# Design review of a nanobody against HpnK

The target is the hopanoid biosynthesis associated protein HpnK from Pseudomonadota.

Target sequence, possibly a single domain of the protein: MREIIFSADDFGLTESVNEAVERAHREGVLGQASLMVAAPAAEDAVRRARMLPGLKVGLHLVLVDGDSLLGHARLPHITGPDGRFSTNQAALGVRYFFSPAARRELRAEIEAQFAAFADSGLDLHHADAHKHFLLHPTIARLMIEIGRRYGLKRLRVPAEPPAVMAALGERVTFGDRVLYAWTRLLRAQARGLEVPDQVFGLKWSGHVTAERIARLLPLVPEGRTEIYTHPATRRDEALVRLMPDYEHVAEFEALLARYRS

Starting nanobody, numbered sequentially rather than by an antibody scheme: EVQLAESGGGLVEPGGSLRLSCAASGRNIRLYDLGWGRQAPGKQRELVATISFKGIIKYVDSVKGRFTISRDNAKNTVYLQMNSLKPEDTAVYYCNAKSGPLSPKPTESWGQGTQVTVSS

In silico complex, binder last:
């Protein structure tokens, strides 16, 4: 059987994102959202989510290109003086893998983000990671270990099938195939957690338009499928700065569209 | 709701030291901002030391350099190390905890207090 779940990343980043999540849930197909607990509009997101009991909310773990919860005084090896994680994901990944001090700080920050989600009073539906950083084996291990202590039941491992993307006319590189194989290995670390059978939105990140969804839906394999998006009601200054190439409004409109059977 | 229990108060000579402890129960304090306040006879209660959940520490000028606040989240406990005590430090000392911004019911809690007396 096929189960399709539409989800939104970056819940809490700005009020335009939060408004899009609320409207897409009330008026469209959006079933779940991933909350950034340290983001500037996280309080607004939590307030809206309390008024949306049908919306499944999970933790969007931020460990790169974003605000830390604990700040630089607690995280001197993994954040800058402004309390933010570097945008250089590869360098952070090397540091997380090789530095015990960085790993201790990483553990503390992951714990704090799960704890902040619990403090909100929302039910922890799932977890995923900003910029798919859970593909890093150290992060995956800590996220699963800590998440289980907070009652985590569901994890997004972003396994986007290359064969489906090729059927949609996308160029599938050798690197895409290696990544897909790696995501299947990471599922072994997630034993005992519910993991989607496939995830779409990786190749199309920031460009999951209504036309693309309509072409994808007939090709969705059997099992549980997550289609994740980055909706916002407008391209506010923060979104233009952080994600200059993203079509946030088109992704929001895609969640409002009606799709054939 | 968080419950706070202070201990470690007592009588001490000027120049002496005391270490106050505050055990929290009922809630995990990991994301709480914590502090110590004091109330001298005939005075209003004042916060003298605070430590945020991010580890940012602040002191009032009258205790800076003499008092050290710390927290141990694993033990759900906050401490105040008081060195070079002066008679003007004589007060009832109260533990303080403020819940984080995402909490559905933001709260501020105070303990029952512990007496510190610096005799001269």
């Amino acid at each position: 059987m096929r189960e399709i779940i539409f989800s939104a990343d970056d819940f809490g980043l700005t009020e335009s994102v939060n408004e899009a999540v609320e409207r897409a849930h009330r008026e469209g197909v959006l079933g779940q959202a991933s909350l950034m607990v340290a983001a500037p509009a996280a309080e607004d997101a939590v307030r809206r989510a309390r008024m949306l009991p049908g919306l499944k909310v999970g933790l969007h773990l931020v460990l790169v290109d974003g605000d830390s919860l604990l700040g630089h005084a607690r995280l001197p090896h993994i954040t800058g003086p402004d309390g933010r994680f570097s945008t250089n994901q590869a360098a952070l990944g090397v540091r997380y893998f090789f530095s015990p001090a960085a790993r201790r700080e990483l553990r503390a920050e992951i714990e704090a983000q799960f704890a902040a989600f619990a403090d909100s009073g929302l039910d922890l539906h799932h977890a995923d990671a900003h910029k798919h950083f859970l593909l890093h084996p150290t992060i995956a291990r800590l996220m699963i270990e800590i998440g289980r202590r907070y009652g985590l039941k569901r994890l997004r491992v972003p396994a986007e099938p290359p064969a489906v993307m090729a059927a949609l006319g996308e160029r599938v590189t050798f690197g895409d195939r290696v990544l897909y194989a790696w995501t299947r290995l990471l599922r072994a670390q997630a034993r005992g957690l519910e993991v989607p059978d496939q995830v779409f939105g990786l190749k199309w990140s920031g460009h999951v338009t209504a036309e693309r969804i309509a072409r994808l839906l007939p090709l969705v394999p059997e099992g549980r499928t997550e289609i994740y998006t980055h909706p916002a009601t407008r391209r506010d200054e923060a979104l233009v700065r952080l994600m200059p190439d993203y079509e946030h409004v088109a992704e929001f409109e895609a969640l409002l569209a009606r799709y054939r059977s | 709701e968080v419950q706070l229990a202070e201990s470690g108060g007592g009588l001490v000579e000027p120049g002496g030291s005391l270490r106050l402890s505050c055990a929290a129960s009922g809630r995990n304090i990991r994301l709480y901002d914590l502090g110590w306040g004091r109330q001298a006879p005939g005075k209003q209660r004042e916060l003298v030391a605070t430590i945020s959940f991010k580890g940012i520490i602040k002191y009032v000028d009258s205790v800076k350099g003499r008092f050290t606040i710390s927290r141990d989240n694993a033990k759900n406990t906050v401490y105040l190390q008081m060195n070079s005590l002066k008679p003007e430090d004589t007060a009832v000392y109260y533990c303080n905890a403020k819940s984080g911004p995402l909490s559905p019911k933001p709260t501020e809690s105070w303990g029952q207090g512990t007496q510190v007396t610096v005799s001269s």

Nothing here was measured in an assay: the structures and the effects on binding all come from a model.

## CDR1 and CDR3 against the target's helices

Trial 1 makes L31→Y in the nanobody's CDR1, and predicted affinity falls. In the starting design, which is the template until a variant improves on it, L31 rests against the target's L69, A115 and A116. Alanines on a helix offer a nonpolar surface close to the backbone, a natural match for leucine. The model cannot place the tyrosine variant reliably, so it is only an inference that the larger, stiffer ring fits this surface poorly. L31 stays.

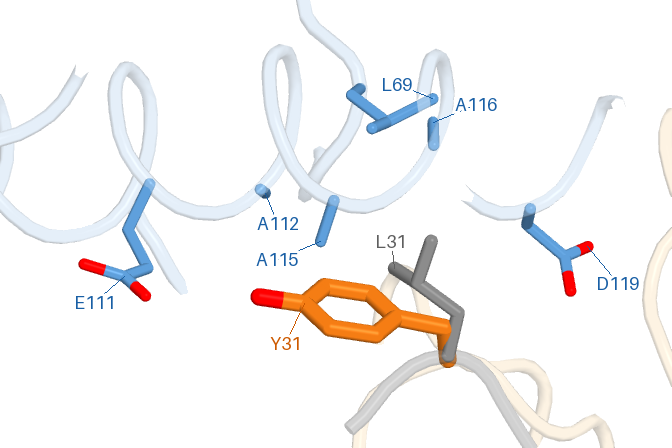
L31→Y is shown with the old side chain in gray, the new one in orange, and target residues L69, E111, A112, A115, A116 and D119 in blue. In every panel, a dashed line is a polar contact in that particular model; a bond that most other predictions lack is treated as absent in the text.

In trial 2, P101→L in CDR3 weakens the modelled interaction. The proline only grazes the target's E43, and the leucine variant has no dependable bound structure. With so little direct contact to lose, the cost may lie in the loop itself: proline restricts the backbone and could help position the neighbouring binder residue, L102. The template keeps P101.

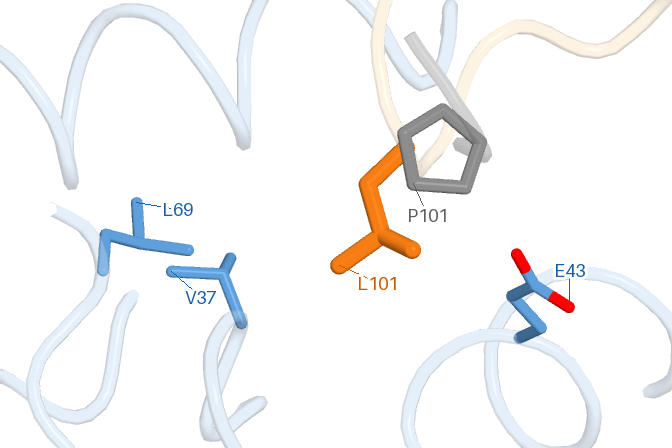
P101→L is shown with target residues V37, E43 and L69.

Trial 3 introduces S103→G, and by the model the nanobody is less likely to bind. S103 has a backbone hydrogen bond to the target's D119, while the placement of the glycine variant is uncertain. Glycine has the same backbone bonding groups, so that contact alone does not explain the result. Added flexibility in CDR3 is one possible cause, and the serine is retained.

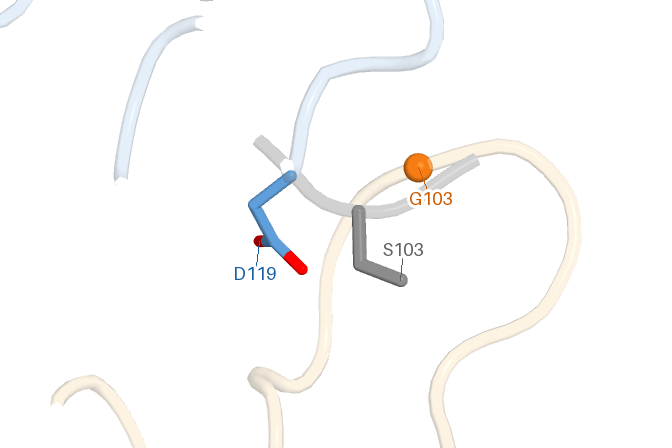
S103→G is shown beside the target's D119, with the variant laid onto the template's pose.

## CDR2 and the flanking loops

Trial 4 combines R30→K + F53→Y, and the modelled interaction gets weaker. In CDR1, R30 lies against the target's E111, forms a salt bridge with it and hydrogen bonds to the target's Y150. In CDR2, F53 contacts the target's L69 and makes a backbone hydrogen bond to its R74.

Both mutations look conservative, but lysine has less reach and fewer hydrogen bond donors than arginine, and tyrosine brings a hydroxyl toward a nonpolar contact. The variant yields no trustworthy contacts, and the loss cannot be assigned to either mutation alone. Neither is kept.

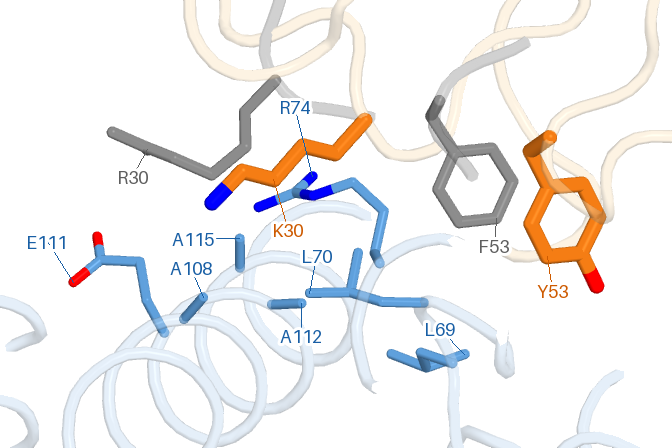
R30→K + F53→Y is shown with target residues L69, L70, R74, A108, E111, A112 and A115.

With K54→N in trial 5, predicted affinity drops. K54 in CDR2 leans on the target's L70, a reminder that lysine has a long hydrocarbon stem as well as a charge. Asparagine is shorter and carries its polar group close to the backbone, so it probably cannot supply the same surface. The model leaves this variant's position unresolved, and K54 remains.

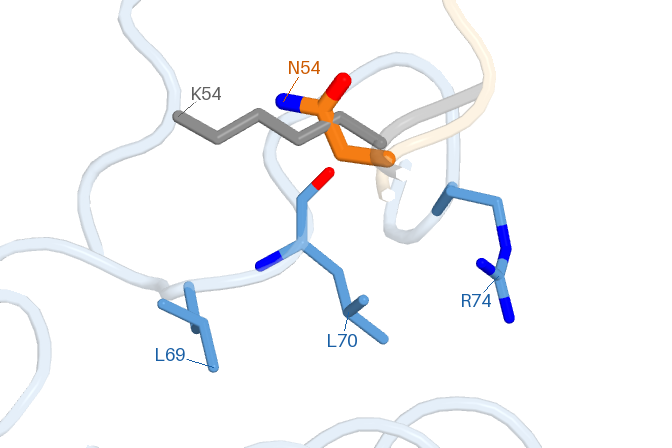
K54→N is shown with target residues L69, L70 and R74, with the variant superimposed on the template's pose.

Trial 6 tests L102→I, which makes binding less likely by the model. L102 in CDR3 nestles among the target's V37, A42, E43, A116 and S120, and its backbone hydrogen bonds to the target's R50. Isoleucine has the same size and similar hydrophobicity, yet the model finds no convincing way to seat the variant. This suggests a site that selects for shape, where moving the branch next to the backbone spoils the fit. The leucine is kept.

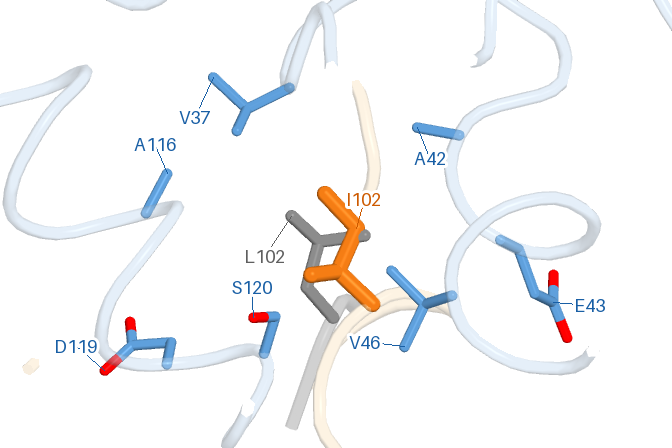
L102→I is shown among target residues V37, A42, E43, V46, A116, D119 and S120.

Trial 7 pairs F53→A + P101→Y and lowers predicted affinity. Alanine removes the ring that lies on the target's L69, while tyrosine replaces the proline that brushes its E43. The new contacts cannot be read with confidence, and either mutation could be responsible. The result is consistent with the earlier losses involving these positions, although F53 has not been changed on its own. The template is still the starting design.

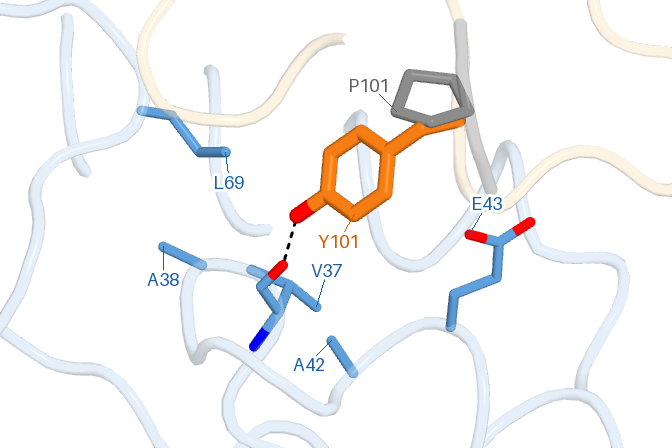
P101→Y is shown with target residues V37, A38, A42, E43 and L69.

## The edges of the site, near the target's R50 and R74

Trial 8 makes P104→Y in CDR3, and predicted affinity rises. The proline only skims the target's R50, D119 and S120. The tyrosine lies against R50, and its backbone forms a hydrogen bond with the backbone of D119.

Two features could contribute: an aromatic ring is a good partner for an arginine side chain, and replacing proline frees a backbone NH to donate a hydrogen bond. The binder's S103 loses its own backbone bond to D119, so the loop trades one attachment for another. Y104 enters the template.

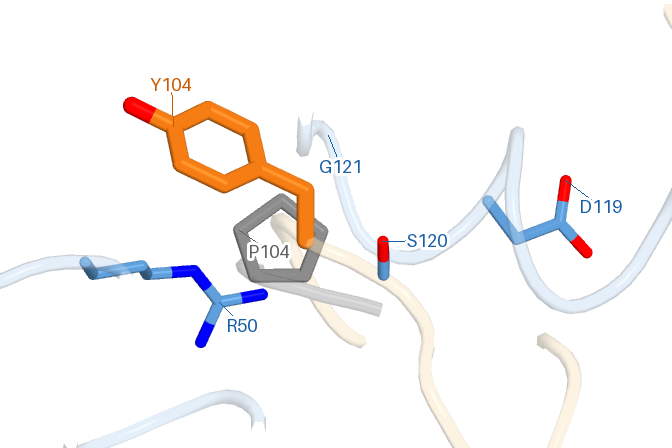
P104→Y is shown with target residues R50, D119, S120 and G121.

In trial 9, G55→L in CDR2 strengthens the modelled interaction. The glycine has no consistent contact with the target, whereas leucine reaches A73 and R74 in a target loop. The likely benefit is added nonpolar contact with the alanine's methyl group and the arginine's stem, extending the patch held by the binder's F53 and K54. The template now carries L55 and Y104.

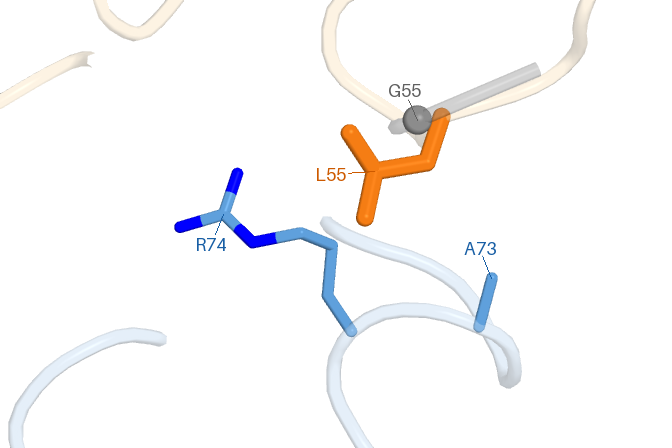
G55→L is shown with target residues A73 and R74.

## The alanine patch and the surrounding rim

Trial 10 repeats L31→Y on this template, and predicted affinity falls sharply. Here L31 sits on the target's A115 and A116, and the tyrosine variant again lacks a reliable bound arrangement. The gains in CDR2 and CDR3 do not make the mutation tolerable, which supports the idea of a local shape requirement. L31 is retained.

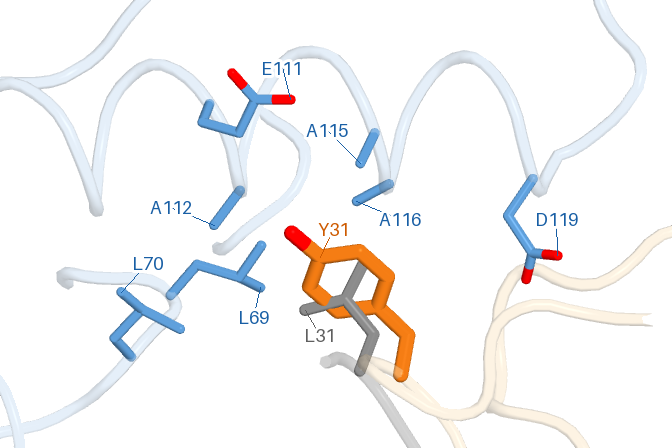
L31→Y is shown with target residues L69, L70, E111, A112, A115, A116 and D119.

Trial 11, Y104→H, leaves the modelled interaction about as strong as before. Histidine preserves both the packing against the target's R50 and the bond to the backbone of its D119, and it adds a hydrogen bond to R50. That addition brings no clear gain, perhaps because exposed polar groups already bond well with water. What the two residues share, a flat ring and a free backbone NH, seems to matter more. The template keeps Y104.

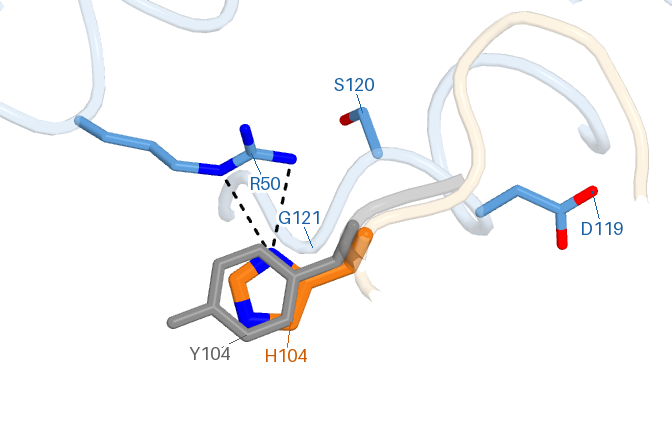
Y104→H is shown with target residues R50, D119, S120 and G121.

With L31→V in trial 12, the nanobody is far less likely to bind, by the model. Valine still touches the target's A115 and A116 and also meets A112. Elsewhere, the binder's N28 gains a hydrogen bond to the target's Y150, and its Y32 gains one to the target's D119. Against that, the binder's R30 loses its bond to Y150, L55 comes off the target's A73, and Y104 loses its backbone bond to D119.

Changes in all three CDRs suggest that the shorter side chain makes the nanobody settle differently, though the contacts do not fully explain so large a loss. With both a larger and a smaller residue disfavored, L31 stays.

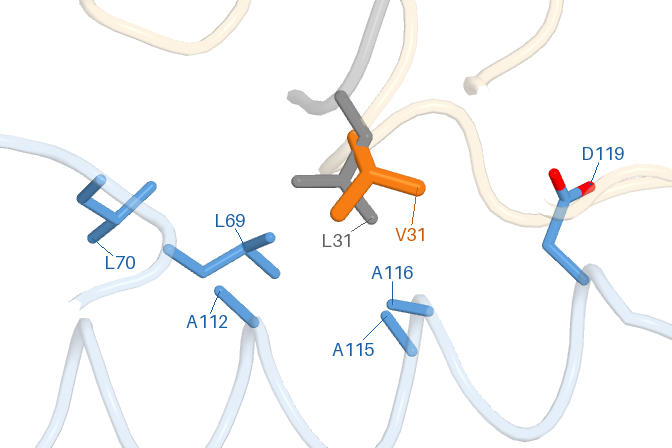
L31→V is shown with target residues L69, L70, A112, A115, A116 and D119.

Trial 13 makes L55→I, and predicted affinity is essentially unchanged. Isoleucine holds the contact with the target's R74 but gives up A73, so R74 may be the more important partner. The same exchange is costly at binder position 102, suggesting that position 55 is more forgiving of shape. L55 remains in the template.

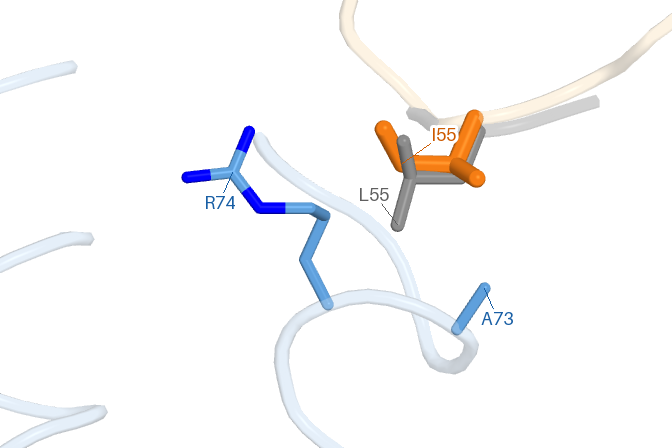
L55→I is shown with target residues A73 and R74.

## The target's acidic residues, D119 and E111

In trial 14, S103→D makes the modelled interaction much weaker. In this template the serine has only glancing contact with the target's R50 and D119, and the model cannot settle on a position for the aspartate variant. Repulsion from D119 is a plausible cause, apparently not offset by the nearby R50. The mutation is dropped.

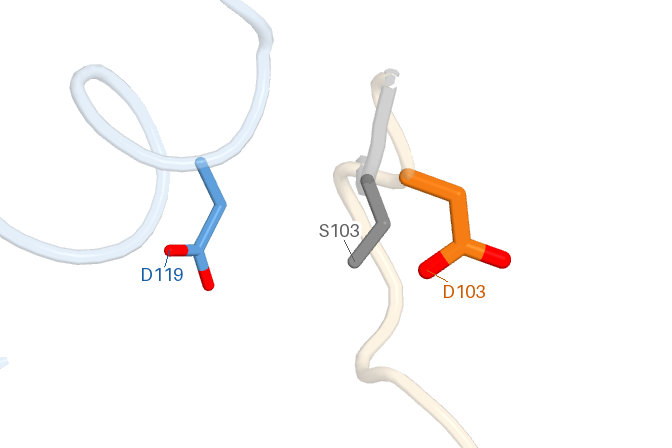
S103→D is shown beside the target's D119, with the variant overlaid on the template's pose.

Trial 15 combines R30→M + S103→K, and predicted affinity rises. Methionine gives up the arginine's salt bridge to the target's E111 and hydrogen bond to its Y150, but stays against E111 and also reaches A112. Lysine lies along the target's D119, which the serine hardly meets.

A positive charge near D119 would fit the result with aspartate, although the modelled contact is packing rather than a salt bridge. Neither mutation is tested alone, so both may help, or one may cover a cost of the other. Both are carried forward.

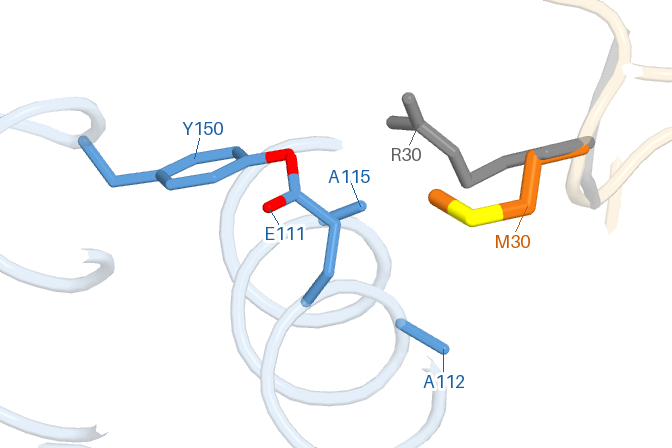
R30→M is shown with target residues E111, A112, A115 and Y150.

## The interface as a whole

The best design is the product of trial 15, differing from the start by R30→M + G55→L + S103→K + P104→Y. By the model it is far more likely to bind than the starting nanobody, and its interface is predicted with confidence.

Final sequence: EVQLAESGGGLVEPGGSLRLSCAASGRNIMLYDLGWGRQAPGKQRELVATISFKLIIKYVDSVKGRFTISRDNAKNTVYLQMNSLKPEDTAVYYCNAKSGPLKYKPTESWGQGTQVTVSS

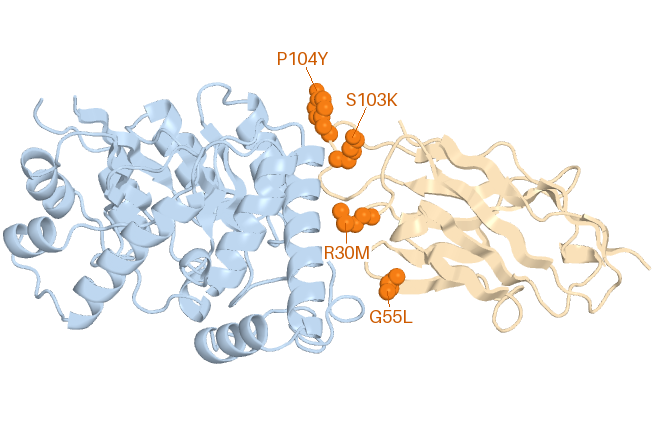
The whole final complex is shown with the target in pale blue, the binder in pale orange, and the side chains that differ from the start as orange spheres.

The predictions favor leucine at two binder positions facing the target's helices. In the final design L31 covers the target's A115 and A116, and L102 fits among its V37, A42, E43 and S120. In CDR2 they favor side chains with ample hydrocarbon surface: F53 on the target's L69 and L70, with a backbone bond to R74, K54 on L70, and leucine or isoleucine at 55 against R74.

At binder position 104, tyrosine or histidine supplies a ring for the target's R50 and a backbone bond to its D119. The binder's M30 and K103 are favored as a pair, so a salt bridge from position 30 to the target's E111 appears dispensable.

The model disfavors tyrosine or valine at binder position 31, isoleucine at 102, asparagine at 54, and glycine or especially aspartate at 103. P101 and F53 are also best left in place, though the evidence for F53 comes only from paired mutations.